# Recognizing a mixed surface on an archease domain

This site on an archease domain-containing protein from Planctomycetota mixes oily side chains with charged ones. A binder has to cover nonpolar surface while accommodating neighbouring acids and bases, which are costly to take out of water without a partner. Here a 70-residue minibinder is edited step by step, each time starting from the best design so far. All structures and binding effects described come from computation rather than measurement.

Target sequence: MYELFEHTADLGLRVRAADLDTLFAEAAACLFAAVVEDIGTVEPRTQVTVELAGTDREFLLFDWLRDLLLKSDEDHMVFGRFEVRVRDDGLTGTAWGEPFDPARHMLAHEVKAITYHELKVVRDGDGWLAEVIVDI

Starting binder: REPIERFLEFLFLMNPGIEDKAEVAASIKKNMAGMKEFLRRTAGDRPAEVEADAAYIDQRVEEARQLLAQ

At the outset, the binder's first helix lies against a helical stretch of the target running from F59 to D73, with the binder's F7 touching the target's F62 and Y116. The second helix sets M35 against that same tyrosine and also reaches the target's H117, L119 and D135.

## The middle of the site and positions farther out

The first design, F10W, enlarges a binder phenylalanine that rests against the target's R66, L69, L70, A113 and I114. The result is a large predicted loss. No reliable bound arrangement emerges, so the new contacts are unknown. The space between the target's helix and strand may be too closely fitted to a phenyl ring to accept an indole.

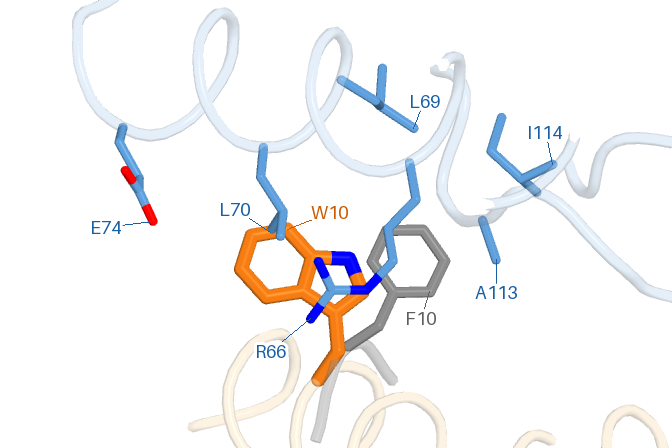
F10W is laid onto the earlier design's pose near the target's R66, L69, L70, A113 and I114, with the old side chain gray, the new one orange and target residues blue. Each close-up shows one of several predicted models, with close polar atoms joined by dashes; only those that persist from model to model count as bonds in the text.

G34E adds a side chain in the binder's second helix, where glycine only grazes the target's Y116 and H117. The edit is expected to help, and it enters the best design so far. The glutamate lies against H117, probably filling space that glycine leaves empty. It also favors helical structure more than glycine does.

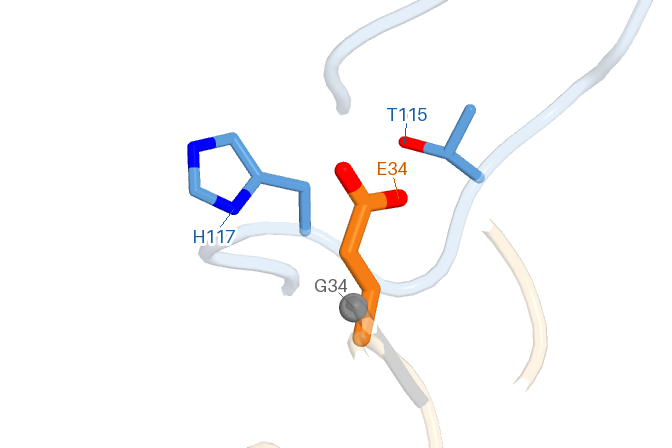
G34E is shown with the target's T115 and H117.

A54V alters a residue in the binder's third helix that has no lasting contact with the target. The modelled interaction is essentially unchanged, and alanine stays. Valine makes no steady contact either, so its added bulk seems to have nothing on the target to cover.

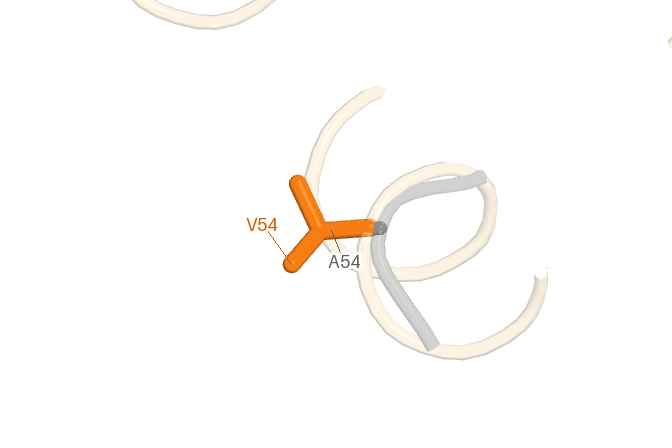
A54V is shown with no target residue close enough to be drawn.

## The first helix and the rim at H117

M14D puts an acid in place of the binder methionine that touches the target's L69, L70 and D73. The modelled interaction gets much weaker, and methionine is retained. Aspartate touches the target's K112 but sits close to the like charge of D73, while the binder's L13 loses contact with the target's L70. Uncovered leucines and charge repulsion probably both contribute.

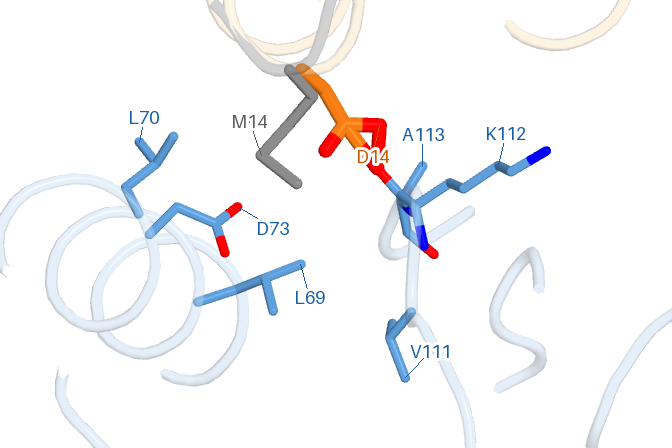
M14D is shown with the target's L69, L70, D73 and K112.

Near the start of the binder's first helix, P3V replaces a proline resting on the target's F59. This is expected to hurt badly and is set aside. Valine still meets F59, and the binder's F10 even gains contact with the target's F62, so the contacts do not explain the loss. Proline's rigid ring may help shape the start of the helix.

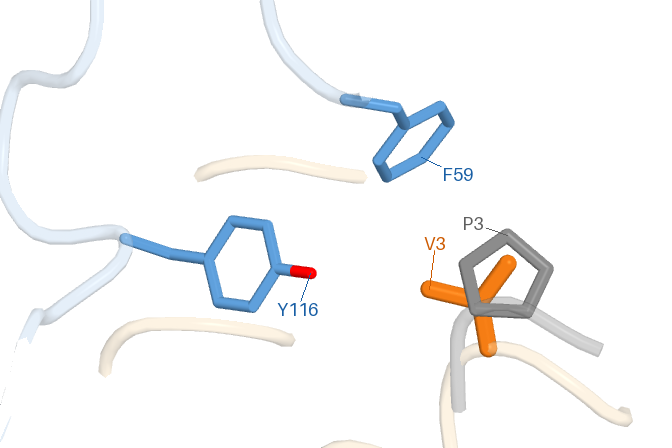
P3V is shown with the target's F59 and Y116.

E9S removes the binder glutamate that, in the best design so far, forms a salt bridge with the target's R66. Predicted binding holds about level, and the edit is not adopted. Serine has no steady target contact, suggesting that the bridge is worth little. Exposed ion pairs often only just repay the cost of displacing water.

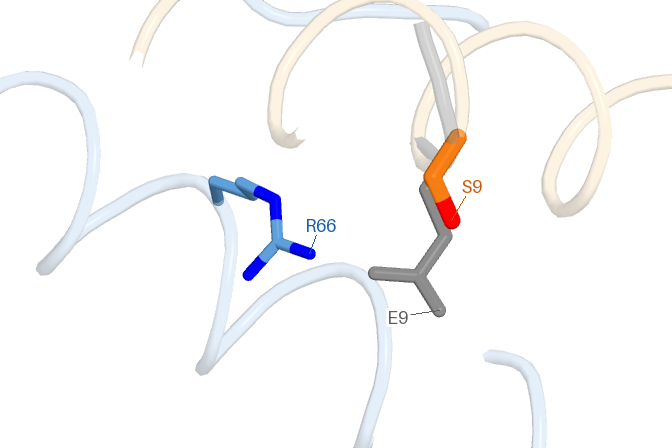
E9S is shown with the target's R66.

E34D shortens the binder glutamate lying against the target's H117 by one carbon. A predicted loss follows, so glutamate remains. Aspartate still touches H117, although the binder's K30 loses its salt bridge with the target's D135. Since the charge is the same, the likely differences are glutamate's longer reach and greater preference for a helix, both of which also distinguish it from glycine.

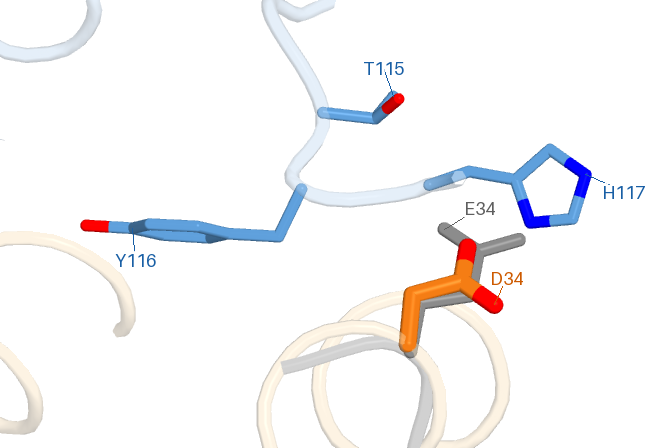
E34D is shown with the target's T115, Y116 and H117.

E9Q returns to the binder's salt bridge with the target's R66, keeping the side chain's length while removing its charge. There is no appreciable predicted change, and E9 stays. Glutamine only brushes R66. Together with the serine design, this suggests that the ion pair is dispensable.

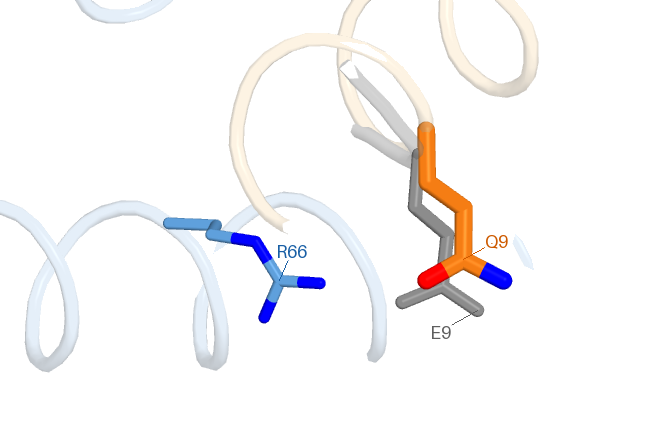
E9Q is shown with the target's R66.

## The binder's loop and its aromatic contacts

I18N makes a residue polar in the loop after the binder's first helix, where isoleucine has no sustained contact with the target. The modelled interaction gets stronger, and N18 joins E34 in the best design so far. Asparagine does not engage the target either, so contacts offer no explanation. It may suit the loop's backbone or solvent exposure better.

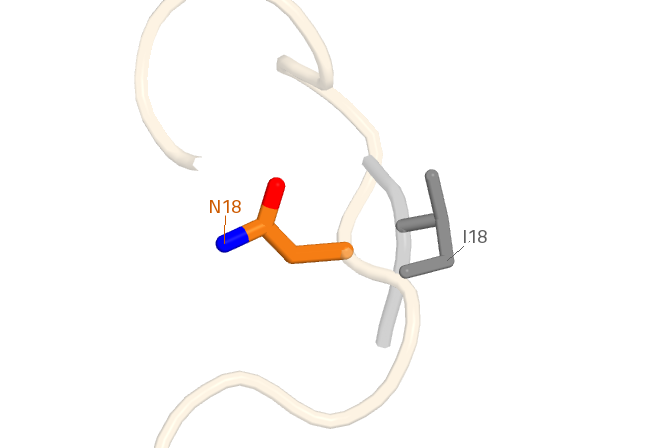
I18N is shown with no target residue near enough to appear.

In the binder's second helix, F38L replaces a ring that lies against the target's E58, F59, Y116 and L119. The edit is expected to hurt severely and is dropped. The binder no longer has a dependable modelled placement. Leucine is still hydrophobic, but probably cannot reproduce the broad, flat face that phenylalanine offers the target's aromatic residues.

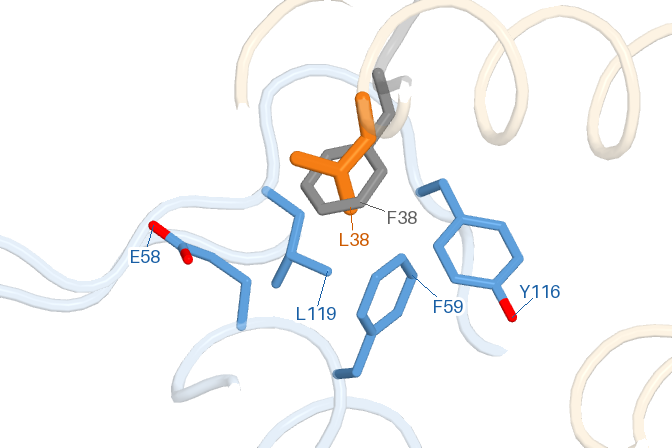
F38L is shown with the target's E58, F59, Y116 and L119.

F10I puts a branched aliphatic side chain in place of the binder ring that spans the target's R66, L69, A113 and I114. The predicted loss is large, and F10 is kept. As with tryptophan, the bound arrangement is too uncertain to interpret. Losses with both a larger and a smaller hydrophobic residue suggest that this spot selects for shape.

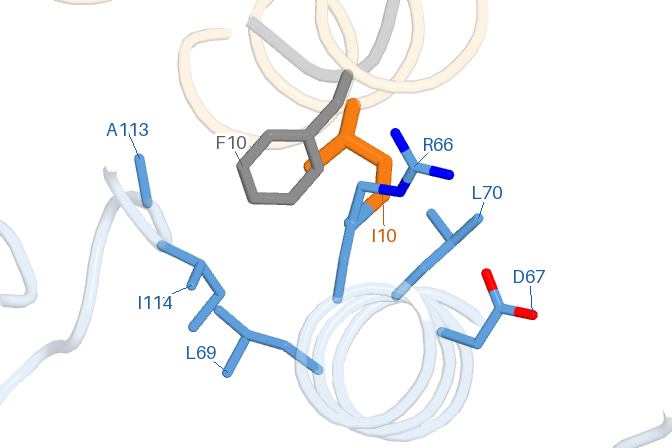
F10I is shown with the target's R66, L69, L70, A113 and I114.

P16R changes a proline in the binder's loop that makes no regular contact with the target. It brings a predicted gain, and the best design so far now carries G34E+I18N+P16R. The arginine forms a salt bridge with the target's D73, the acid that aspartate at binder position 14 approaches with a like charge. A long, positive side chain plausibly suits this edge, though removing proline may also relax the loop.

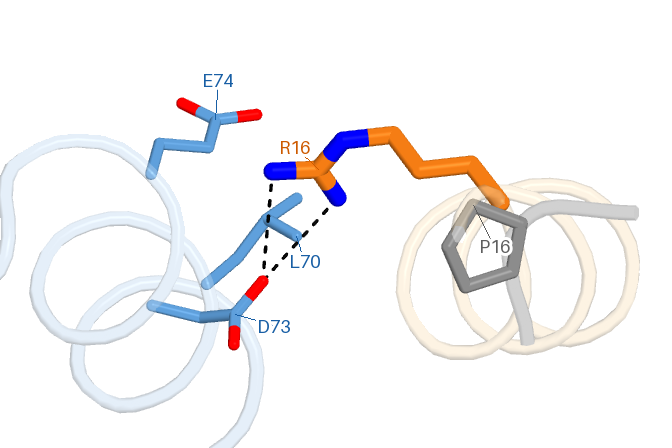
P16R is shown with the target's L70, D73 and E74.

## Around the target's D63 and F59

R6K exchanges bases at a binder position that forms a salt bridge with the target's D63 and a backbone hydrogen bond with its R66. The modelled interaction stays about as strong, so arginine is retained. Lysine keeps the D63 bridge and lies against R66 despite their like charges, while the binder's E9 loses its bridge to R66. Either base apparently serves D63.

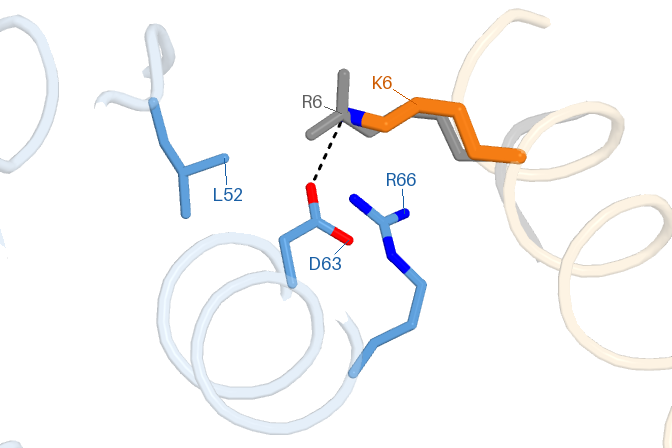
R6K is shown with the target's D63 and R66.

F38P places proline in the binder's second helix, removing the ring that covers the target's E58, F59, Y116 and L119. This is expected to hurt, and it is not carried forward. Proline touches only F59 and Y116. Elsewhere, the binder's L39 reaches the target's F59 and its R41 pairs with the target's D56, but the binder's E9 and K30 lose their salt bridges and its R6 sits near the like charge of the target's R66. Reduced coverage probably accounts for the loss, and the new contacts may explain why it is milder than with leucine.

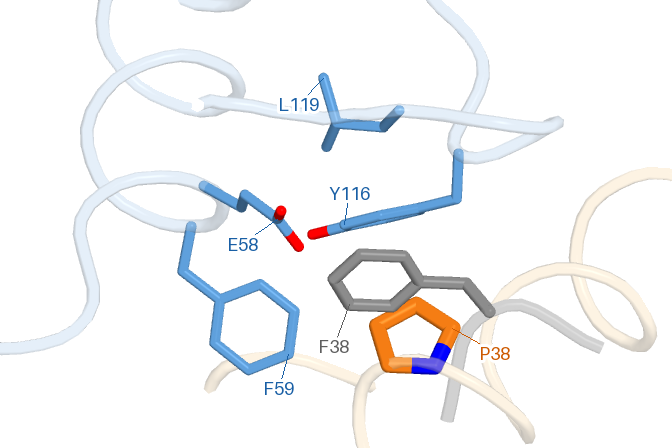
F38P is shown with the target's E58, F59, Y116 and L119.

F38V tries a small branched residue in place of the same binder ring and its contacts from the target's E58 to L119. The modelled interaction becomes far weaker, and phenylalanine stays. Valine reaches only the target's Y116, which the binder's E34 now also touches. The binder's P3 leaves the target's F59, and the binder's R6 and E9 lose their polar bonds to the target's R66. An underfilled spot seems to unsettle the first helix as well.

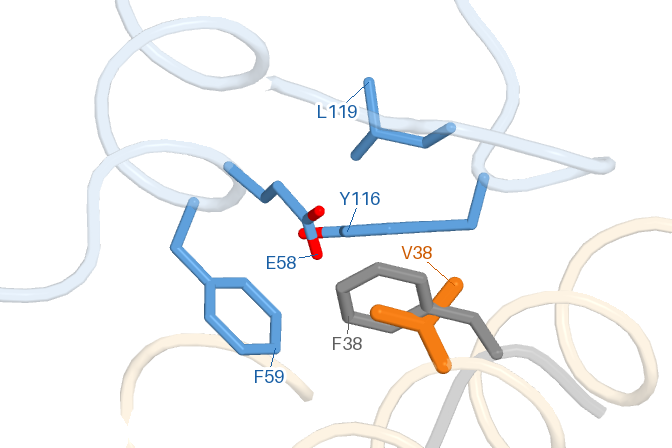
F38V is shown with the target's E58, F59, Y116 and L119.

F38Y adds a hydroxyl to the binder ring lying among the target's E58, F59, Y116 and L119. Neither a gain nor a loss is predicted, and F38 remains. Tyrosine preserves all these contacts and adds a hydrogen bond to E58, which may merely replace bonds to water. Across the edits at this position, the aromatic ring appears to be what matters.

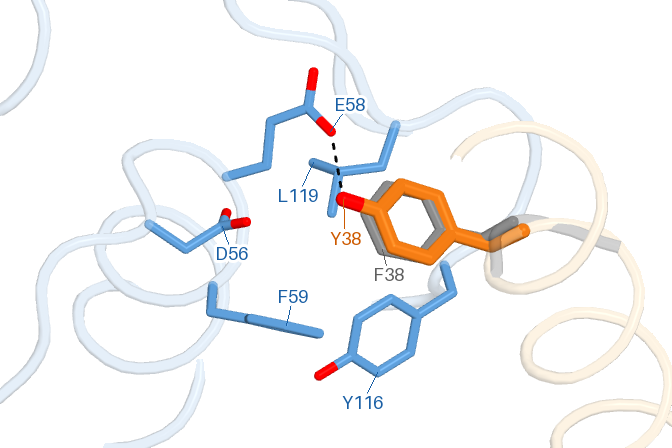
F38Y is shown with the target's E58, F59, Y116 and L119.

## The polar edge at the target's D135

N31D charges a binder asparagine that by now only skims the target's T115 and D135. The edit is expected to make little difference and is left out. Aspartate sits near the like charge of D135 with no evident penalty, perhaps because water screens the pair at this edge.

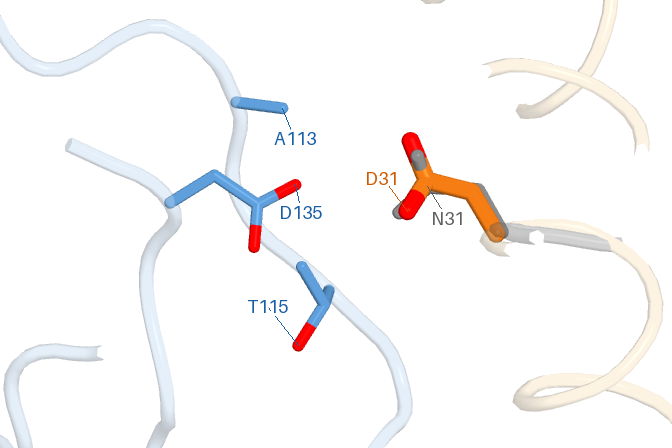
N31D is shown with the target's A113, T115 and D135.

K30Y replaces the binder lysine that forms a salt bridge with the target's D135. Modelled binding is much the same, and lysine is kept. Tyrosine finds no lasting target contact, while the binder's R6 gains packing against the target's D63. The bridge to D135 thus appears to contribute little.

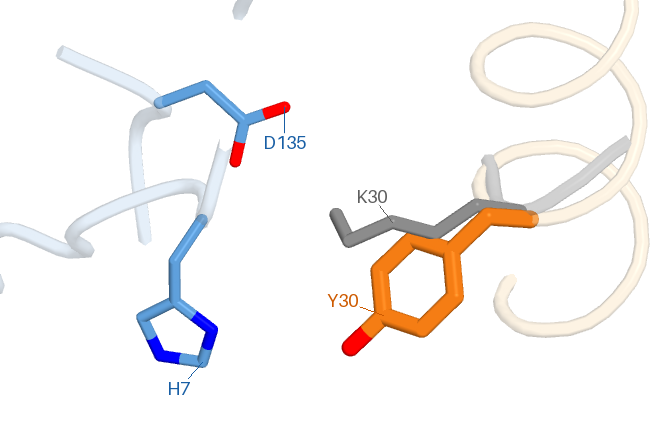
K30Y is shown with the target's H7 and D135.

## What this target wants from a binder

The best design overall carries G34E+I18N+P16R. It has a confidently modelled interface and shows a large predicted gain over the start.

Final binder: REPIERFLEFLFLMNRGNEDKAEVAASIKKNMAEMKEFLRRTAGDRPAEVEADAAYIDQRVEEARQLLAQ

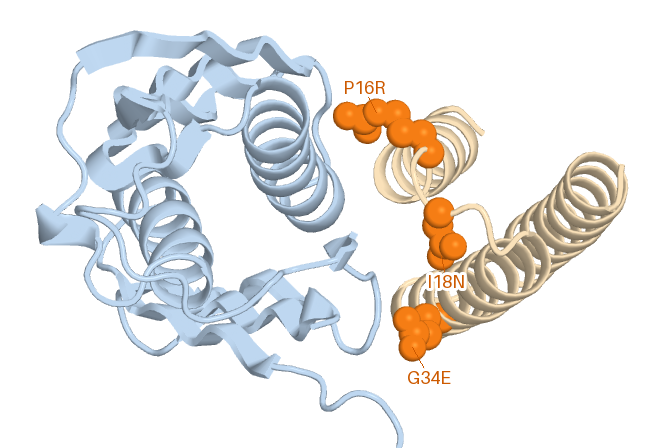
The whole final complex is shown with the target pale blue, the binder pale orange and the side chains that differ from the start as orange spheres.

The predictions favor a closely fitted nonpolar core. Binder position 10 wants phenylalanine between the target's helix and its A113 and I114. Position 38 wants phenylalanine or tyrosine against the target's F59, Y116 and L119. Methionine at 14 covers the target's L69 and L70, and proline at 3 is preferred to valine beside its F59. The binder's F7, L13 and M35 also make nonpolar contacts, but their importance is untested.

Around that core, the predictions favor glutamate at binder position 34 against the target's H117, arginine at 16 beside its D73, and asparagine at 18 in the binder's loop. Either arginine or lysine at 6 suits the target's D63. Binder positions 9, 30, 31 and 54 tolerate the edits tried, so a visible salt bridge is not always a valuable one.

The edits to avoid, by these predictions, are resizing the side chain at binder position 10, removing the aromatic ring at 38, replacing proline with valine at 3, shortening the glutamate at 34, and placing an acid at 14 next to the target's leucines and D73.